# Side-chain edits to a minibinder against an Enterococcus PRD protein

The starting design was an 84-residue helical minibinder that had no well-defined position on its target, a PRD domain-containing protein from Enterococcus. All structures and binding effects described here were computed, and none has been tested by experiment.

Target sequence: MHLTLMMTKIIQDVIGIIESELAITFKKDSFNYSRFITHLRHLIQRQVRDQQIFSDNSELYSTVRLQYPKVAACVDKIDAYFEKEYHWKYSDEEKLYLIMHINRVCAEN

Starting binder sequence: SKAREERIEQLVEFIADVLIDMGTPQALKYAKRFKEAYAKAGGKYGELEELTEEVLEDLEKIPQTKQVIFLKILLKMLLGRVKQ

Predicted complex (target, then binder):
Amino acid sequence: MHLTLMMTKIIQDVIGIIESELAITFKKDSFNYSRFITHLRHLIQRQVRDQQIFSDNSELYSTVRLQYPKVAACVDKIDAYFEKEYHWKYSDEEKLYLIMHINRVCAEN
Amino acid sequence: SKAREERIEQLVEFIADVLIDMGTPQALKYAKRFKEAYAKAGGKYGELEELTEEVLEDLEKIPQTKQVIFLKILLKMLLGRVKQ
Repeated sequence: MHLTLMMTKIIQDVIGIIESELAITFKKDSFNYSRFITHLRHLIQRQVRDQQIFSDNSELYSTVRLQYPKVAACVDKIDAYFEKEYHWKYSDEEKLYLIMHINRVCAEN
Repeated sequence: SKAREERIEQLVEFIADVLIDMGTPQALKYAKRFKEAYAKAGGKYGELEELTEEVLEDLEKIPQTKQVIFLKILLKMLLGRVKQ
């Protein structure tokens, strides 16, 4: 399968999870949406290319989860999707950045 | 590394956005200082480190709202990256 087609499918699935879990509709022409999609592409590419970032921010990750529990629950479902469909594992740091990006986009709504 | 540079850039952007959203004159000055310090850094992040520590200290002196706590987390993450 072409990486472009796989990437498009994964992005659509993740967008669906976020819109469902957080009861939002992305403004797909917004600057923050475009930045989120760019980050999501990099996140996927790191798994496909086996170039994962190994940094431990577990304490900060735990703190962010307590402050933004709805977004954290959403990221847990995205993490489960990646693990179930592709057997990908993401570090606490990667998930922390995902929480921050989703929170930034949600602040527009 | 390239990944480190990407993380630092992302954190500076997030921090500046939160500061601009806070909108106080001091917050707007800090946002400008973060952007300028990153633009001038050339891989040497001593100024970003000092600025980050300065803002963290100032944030301890105000009410710990959800926005302040979020900003502190971003600043701590940036601090960890610039000390590497």

Each candidate was made from the current lead, initially the starting design, and compared with it. Edits always refer to binder residues.

## D17N

Predicted affinity fell with D17N. This edit in helix 1 replaced a carboxylate with a neutral amide of similar size. Neither version docked reliably, so the cost could not be traced to a contact.

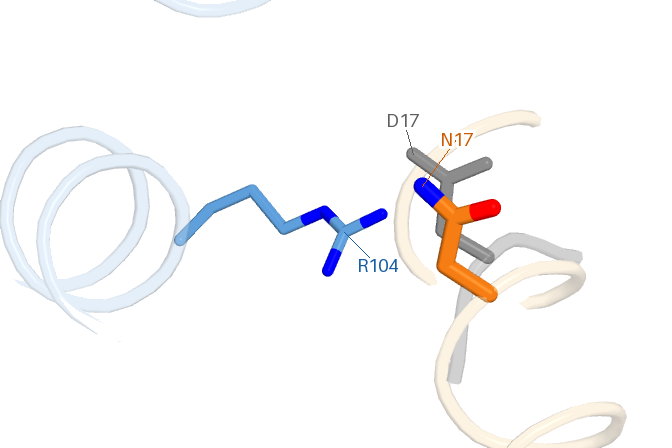
D17N is shown near target R104, with the old side chain in gray, the new one in orange and target residues in blue. Each close-up shows one of several predicted models, with close polar atoms joined by dashes; the discussion ignores those that don't recur across predictions.

## E6L

E6L was computed to be unfavorable. Leucine put a hydrophobic side chain in place of an acid near the start of helix 1, but the binder's placement remained uncertain. The starting design was kept.

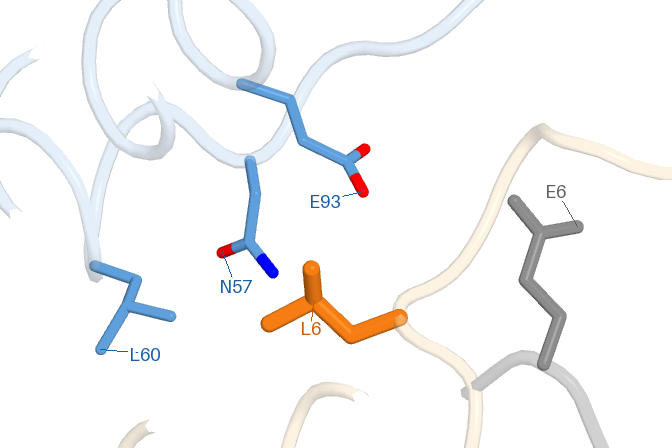
E6L is shown with target N57, L60 and E93, with the old binder laid onto the new pose.

## E6F

E6F was also expected to hurt binding, and the aromatic ring brought no settled interface. With both leucine and phenylalanine faring worse, position 6 may prefer a polar residue, although no contacts were available to support that reading.

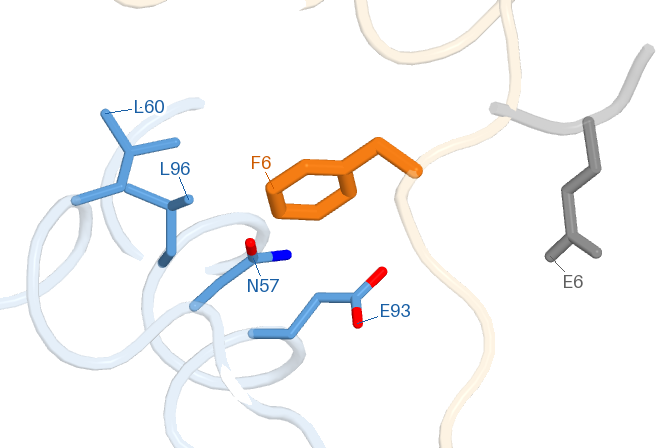
E6F is shown with target N57, L60, E93 and L96, with the old binder superposed on the new pose.

## D17V

D17V lowered predicted affinity, again without a dependable binding mode. Valine and asparagine differ in shape and polarity, but both removed the negative charge at position 17, which suggested that the charge was useful.

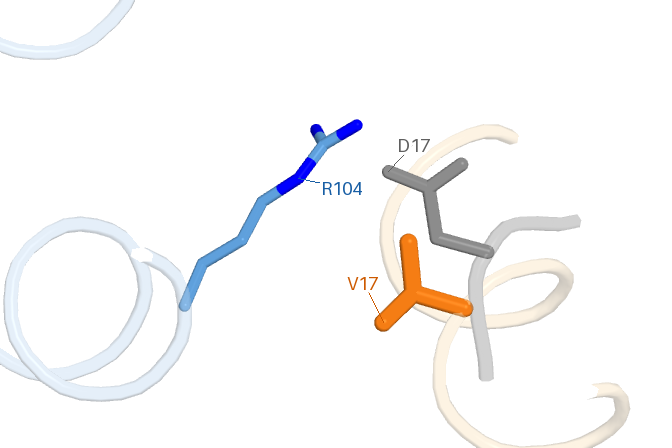
D17V is shown beside target R104.

## L11A

The computed effect of L11A was unfavorable. Alanine removed most of a hydrophobic side chain from helix 1. With the binder still poorly placed, a loss within its own fold could not be distinguished from a loss against the target.

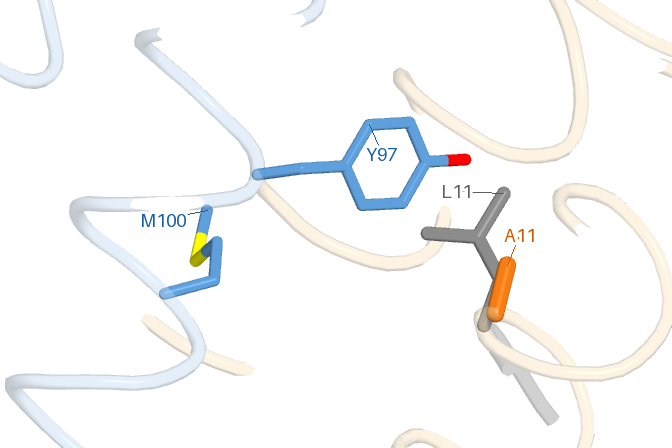
L11A is shown with target Y97 and M100.

## K66R

K66R left predicted affinity essentially unchanged. Arginine preserved a long, positively charged side chain at this position in helix 4, and the docking stayed unresolved. The edit was not adopted.

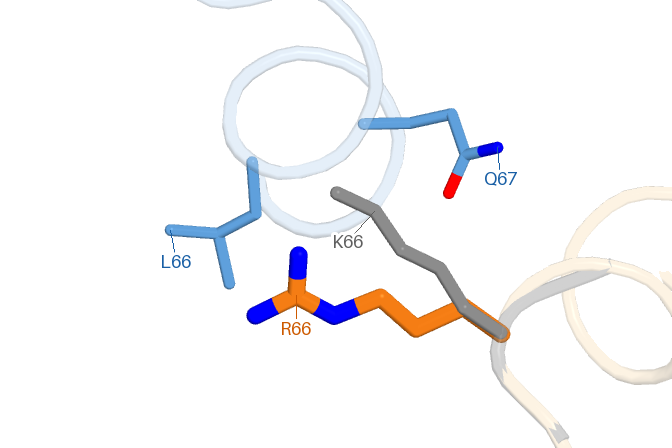
K66R is shown with target L66 and Q67, with the old binder laid onto the new pose.

## A3G

A3G was computed to be about neutral. Glycine removed a methyl group and allowed more backbone freedom at the start of helix 1, but the binder still found no definite site. Alanine was retained.

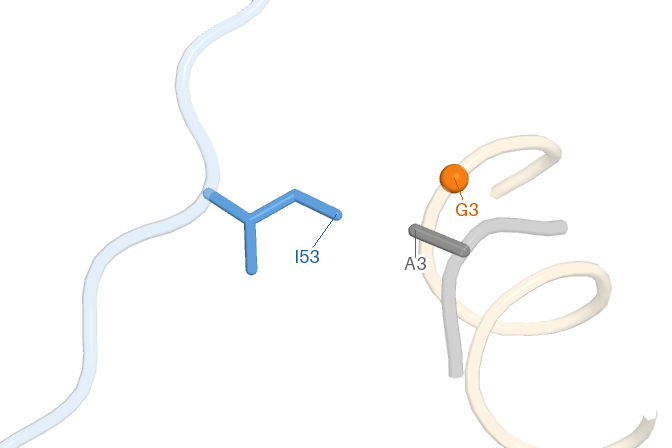
A3G is shown near target I53.

## L11F

Predicted affinity dropped with L11F, and the complex remained ill defined. Since both a smaller and a bulkier residue had now fared worse, leucine's size or shape may have suited position 11. The starting design was still the current lead.

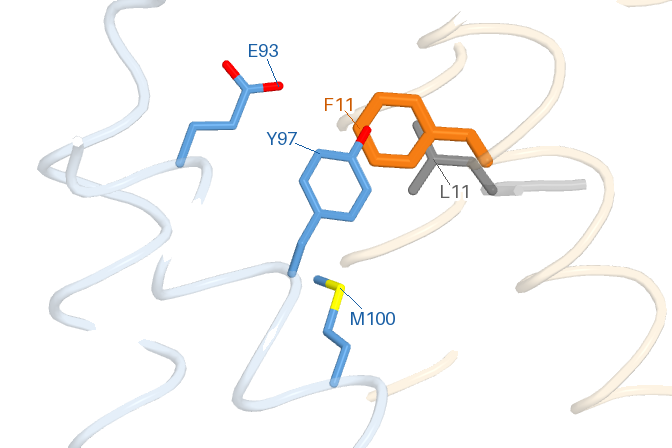
L11F is shown with target E93, Y97 and M100.

## E13S+R81Q

Predicted affinity rose sharply with E13S+R81Q, and the previously unsettled binder took up a defined position. In helix 1, S13 formed hydrogen bonds with target R35 and R104. In helix 4, Q81 only grazed target E93.

Simple charge matching did not explain the gain, since an acid had been removed near two target arginines and a base near a target glutamate. Shorter, neutral side chains may have let the helices seat more easily. Neither edit was tried alone, so the credit could not be divided, and both were carried into the current lead.

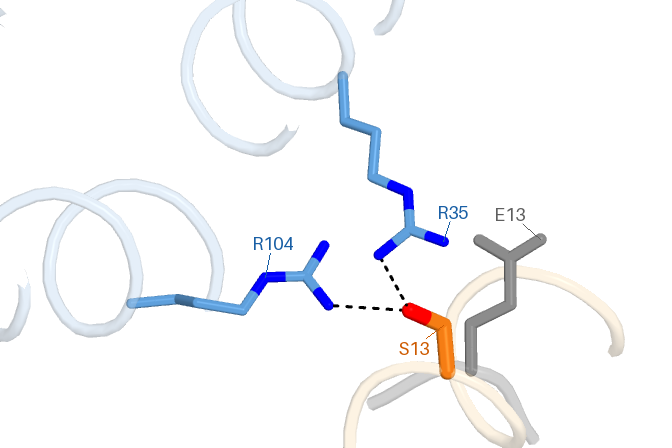
The E13S edit is shown with target R35 and R104.

## I15V

I15V made no appreciable difference to predicted affinity. Neither isoleucine nor valine at this helix 1 position made a lasting contact with the target, consistent with the small effect of removing one carbon. Binder R7 lost its packing against target E93 without an evident penalty. I15 was kept.

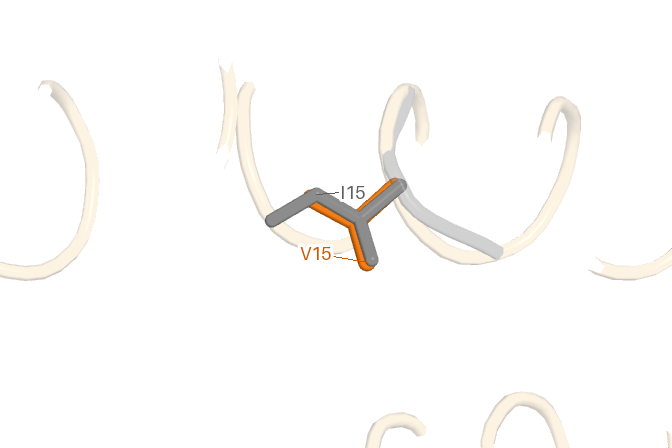
I15V is shown with no target residue close enough to be drawn.

## K66Q

K66Q was computed to be strongly favorable. Binder K66 had hydrogen-bonded to the backbone of target Q67 and rested against target Q67 and Y68, whereas glutamine only brushed Y68. The gains appeared in helix 1, where binder F14 now lay against target R35, and binder D17 against target F31 and R35. Binder S13 lost its hydrogen bond to target R104, and binder I73 lost contact with target L60 and T63.

One inference was that the long cationic side chain, which K66R had preserved, favored a less suitable seating of the binder. K66Q joined the current lead.

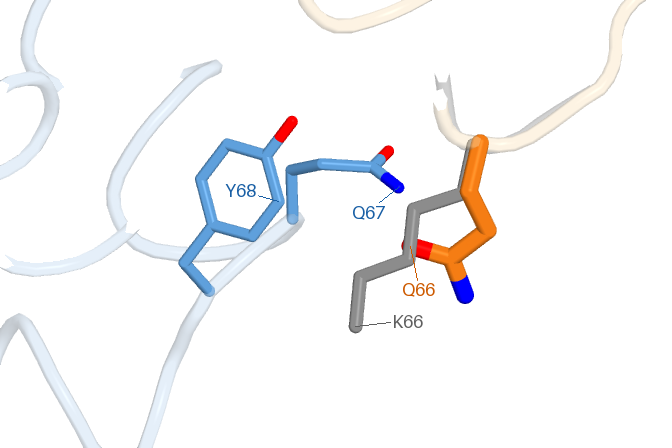
K66Q is shown with target Q67 and Y68, with the old binder superposed on the new pose.

## F14W

F14W caused a steep fall in predicted affinity. Binder F14 had nestled among target R35, M100, H101 and R104, and with tryptophan the binder could no longer be placed reliably. The site probably had room for a phenyl ring but not for the larger indole. F14 stayed.

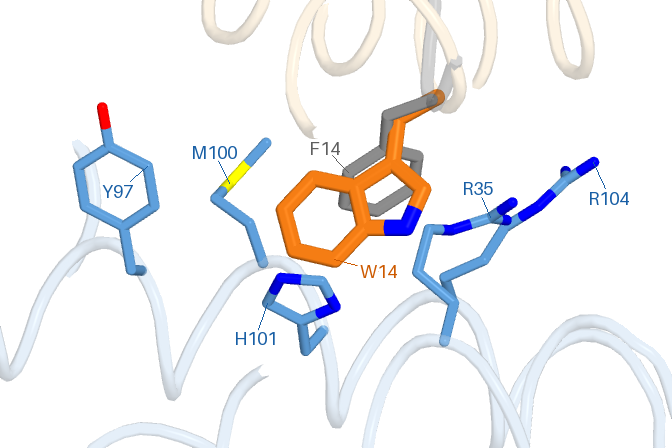
F14W is shown with target R35, Y97, M100, H101 and R104, with the variant laid onto the earlier design's pose.

## F70W

F70W was expected to hurt binding. In helix 4, F70 had contacted target Y68, M100, N103 and R104. Tryptophan kept the last three, reached target A107 and exchanged packing against Y68 for a hydrogen bond. Binder R7 also gained a salt bridge with target E94.

Helix 1, however, lost the hydrogen bond from Q10 to target H39, the contact of F14 with target R35 and that of D17 with target F31. The larger ring may have gained locally by displacing the other helix, and it was not kept.

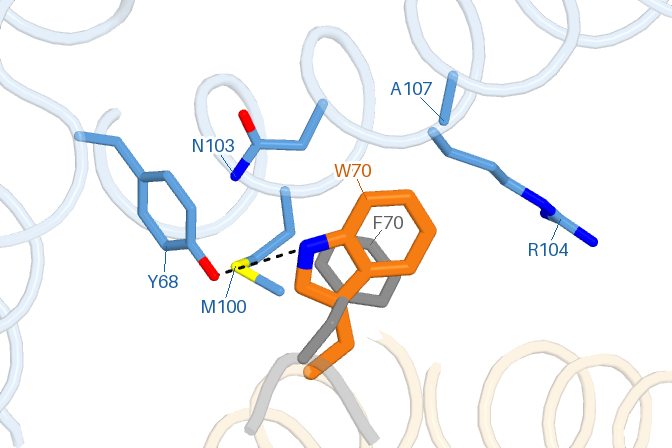
F70W is shown with target Y68, M100, N103, R104 and A107.

## D17W

The modelled effect of D17W was strongly unfavorable. Binder D17 had formed salt bridges with target R35 and R104 and lain against target F31 and R35. Tryptophan rested on target R104 and A107 but could supply neither ion pair. Binder D21 also lost its salt bridge to R104, while binder F14 and F70 lost contact with target R35 and N103, respectively.

New polar links from binder E9 to R35, and from binder S13 to both arginines, did not compensate. Together with D17N and D17V, this pointed to a preference for an acid at position 17, and aspartate was retained.

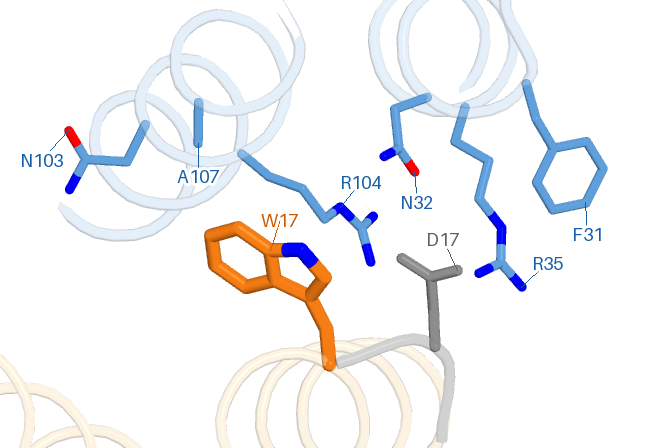
D17W is shown with target F31, N32, R35, N103, R104 and A107.

## I69N

Predicted affinity fell heavily with I69N. In helix 4, I69 had leaned against target Q67, which asparagine scarcely reached. Binder F14 also lost contact with target R35, and binder D17 its packing against target F31 and R35. A branched nonpolar residue here may have helped to hold both helices in position, even though its target neighbor was polar. I69 remained in the current lead.

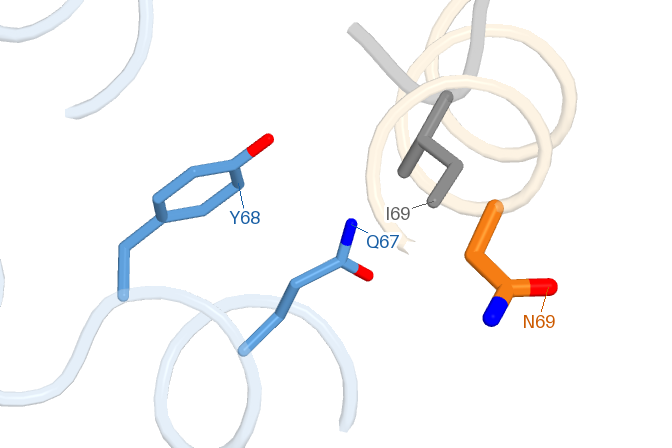
I69N is shown with target Q67 and Y68.

## Q10T

Q10T was expected to hurt binding severely. Binder Q10 had hydrogen-bonded to target H39, and with threonine the complex lost its defined arrangement. Threonine is shorter and less favorable in a helix, so lost reach, a less stable helix 1 or both could have been responsible. Glutamine was kept.

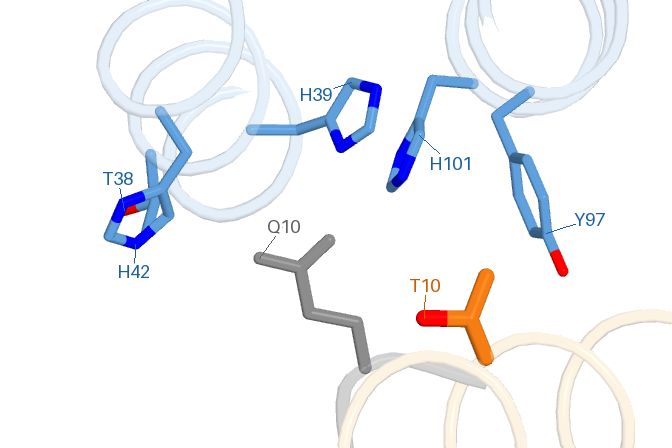
Q10T is shown with target T38, H39, H42, Y97 and H101.

## L74Q

L74Q was computed to be highly unfavorable. In helix 4, L74 had made a hydrophobic contact with target M100 that glutamine largely gave up. Binder F14 lost contact with both M100 and target R35. Binder Q10 switched its hydrogen bond from target H39 to Y97, and binder R7 gained a salt bridge with target E94.

The likely cause was a polar amide disturbing the nonpolar cluster around M100, a loss the new polar contacts did not offset. L74 was retained.

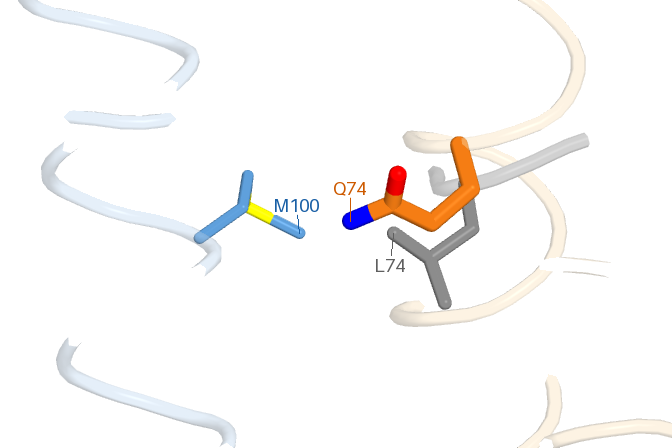
L74Q is shown with target M100.

## R7Y

R7Y produced a large rise in predicted affinity. In helix 1, R7 had lain against target I53, E93 and Y97 and formed a salt bridge with E93, but its positive charge sat close to target R46. Tyrosine kept all three packing partners, hydrogen-bonded to E93 and added packing against R46. It probably relieved the repulsion while still offering E93 a polar partner.

Nearby, binder Q10 exchanged its hydrogen bond to target H39 for one to R46 and settled against target H42. Binder A3 shifted from target I53 to Q51, and binder F14 lost contact with target R35. R7Y was carried forward.

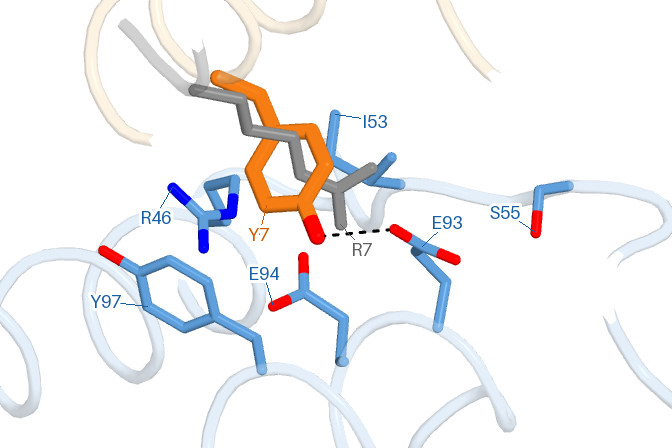
R7Y is shown with target R46, I53, S55, E93, E94 and Y97.

## The final design

The best design overall was R7Y+E13S+K66Q+R81Q. Its predicted affinity was far higher than that of the start, and it had a confidently modelled interface formed by helices 1 and 4.

Final binder sequence: SKAREEYIEQLVSFIADVLIDMGTPQALKYAKRFKEAYAKAGGKYGELEELTEEVLEDLEKIPQTQQVIFLKILLKMLLGQVKQ

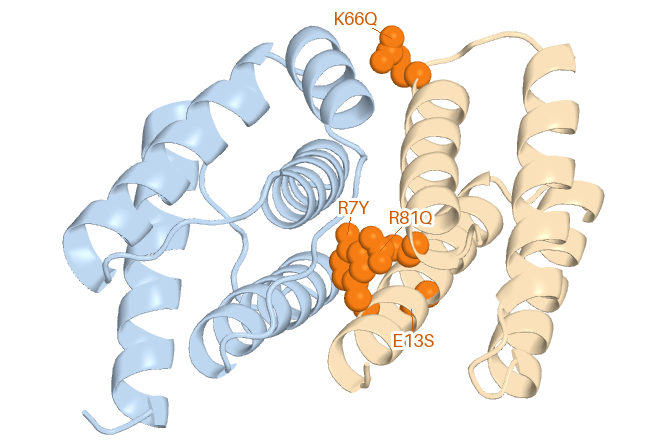
The whole final complex is shown with the target in pale blue, the binder in pale orange and the side chains that differ from the start as orange spheres.

## What this target wants from a binder

The predictions favored a closely fitted hydrophobic center around target M100, which was contacted by binder F14, F70, I73 and L74. Phenylalanine was preferred to tryptophan at 14 and 70, and leucine to glutamine at 74. Binder L11 and M77 extended this surface over target Y97, with M77 also reaching target L96. Toward the edge, binder I69 met target Q67, and binder I73 and K76 covered target V64, Y68 and L60 between them. Positions 73, 76 and 77 were never varied, so their roles rested on modelled contacts alone.

Around that center, the models favored polar groups matched to their surroundings. Binder D17 paired with target R35, and every replacement of this acid was computed to be unfavorable. Binder D21 paired with target R104, although it also lay near the like charge of target E108. Position 7 favored a neutral aromatic residue able to pack against target R46 and hydrogen-bond to target E93. Position 10 favored glutamine, which reached target R46 and Y97. Neutral glutamine was preferred to lysine at 66, while S13 and Q81 were supported only as a pair, with Q81 ending up hydrogen-bonded to the backbone of target F54.

The predictions argued against enlarging the central aromatic rings, placing amides at 69 or 74, shortening Q10, removing the acid at 17 or setting a positive charge beside target R46. They favored side chains that let both helices sit well together, even at the price of a local hydrogen bond or salt bridge.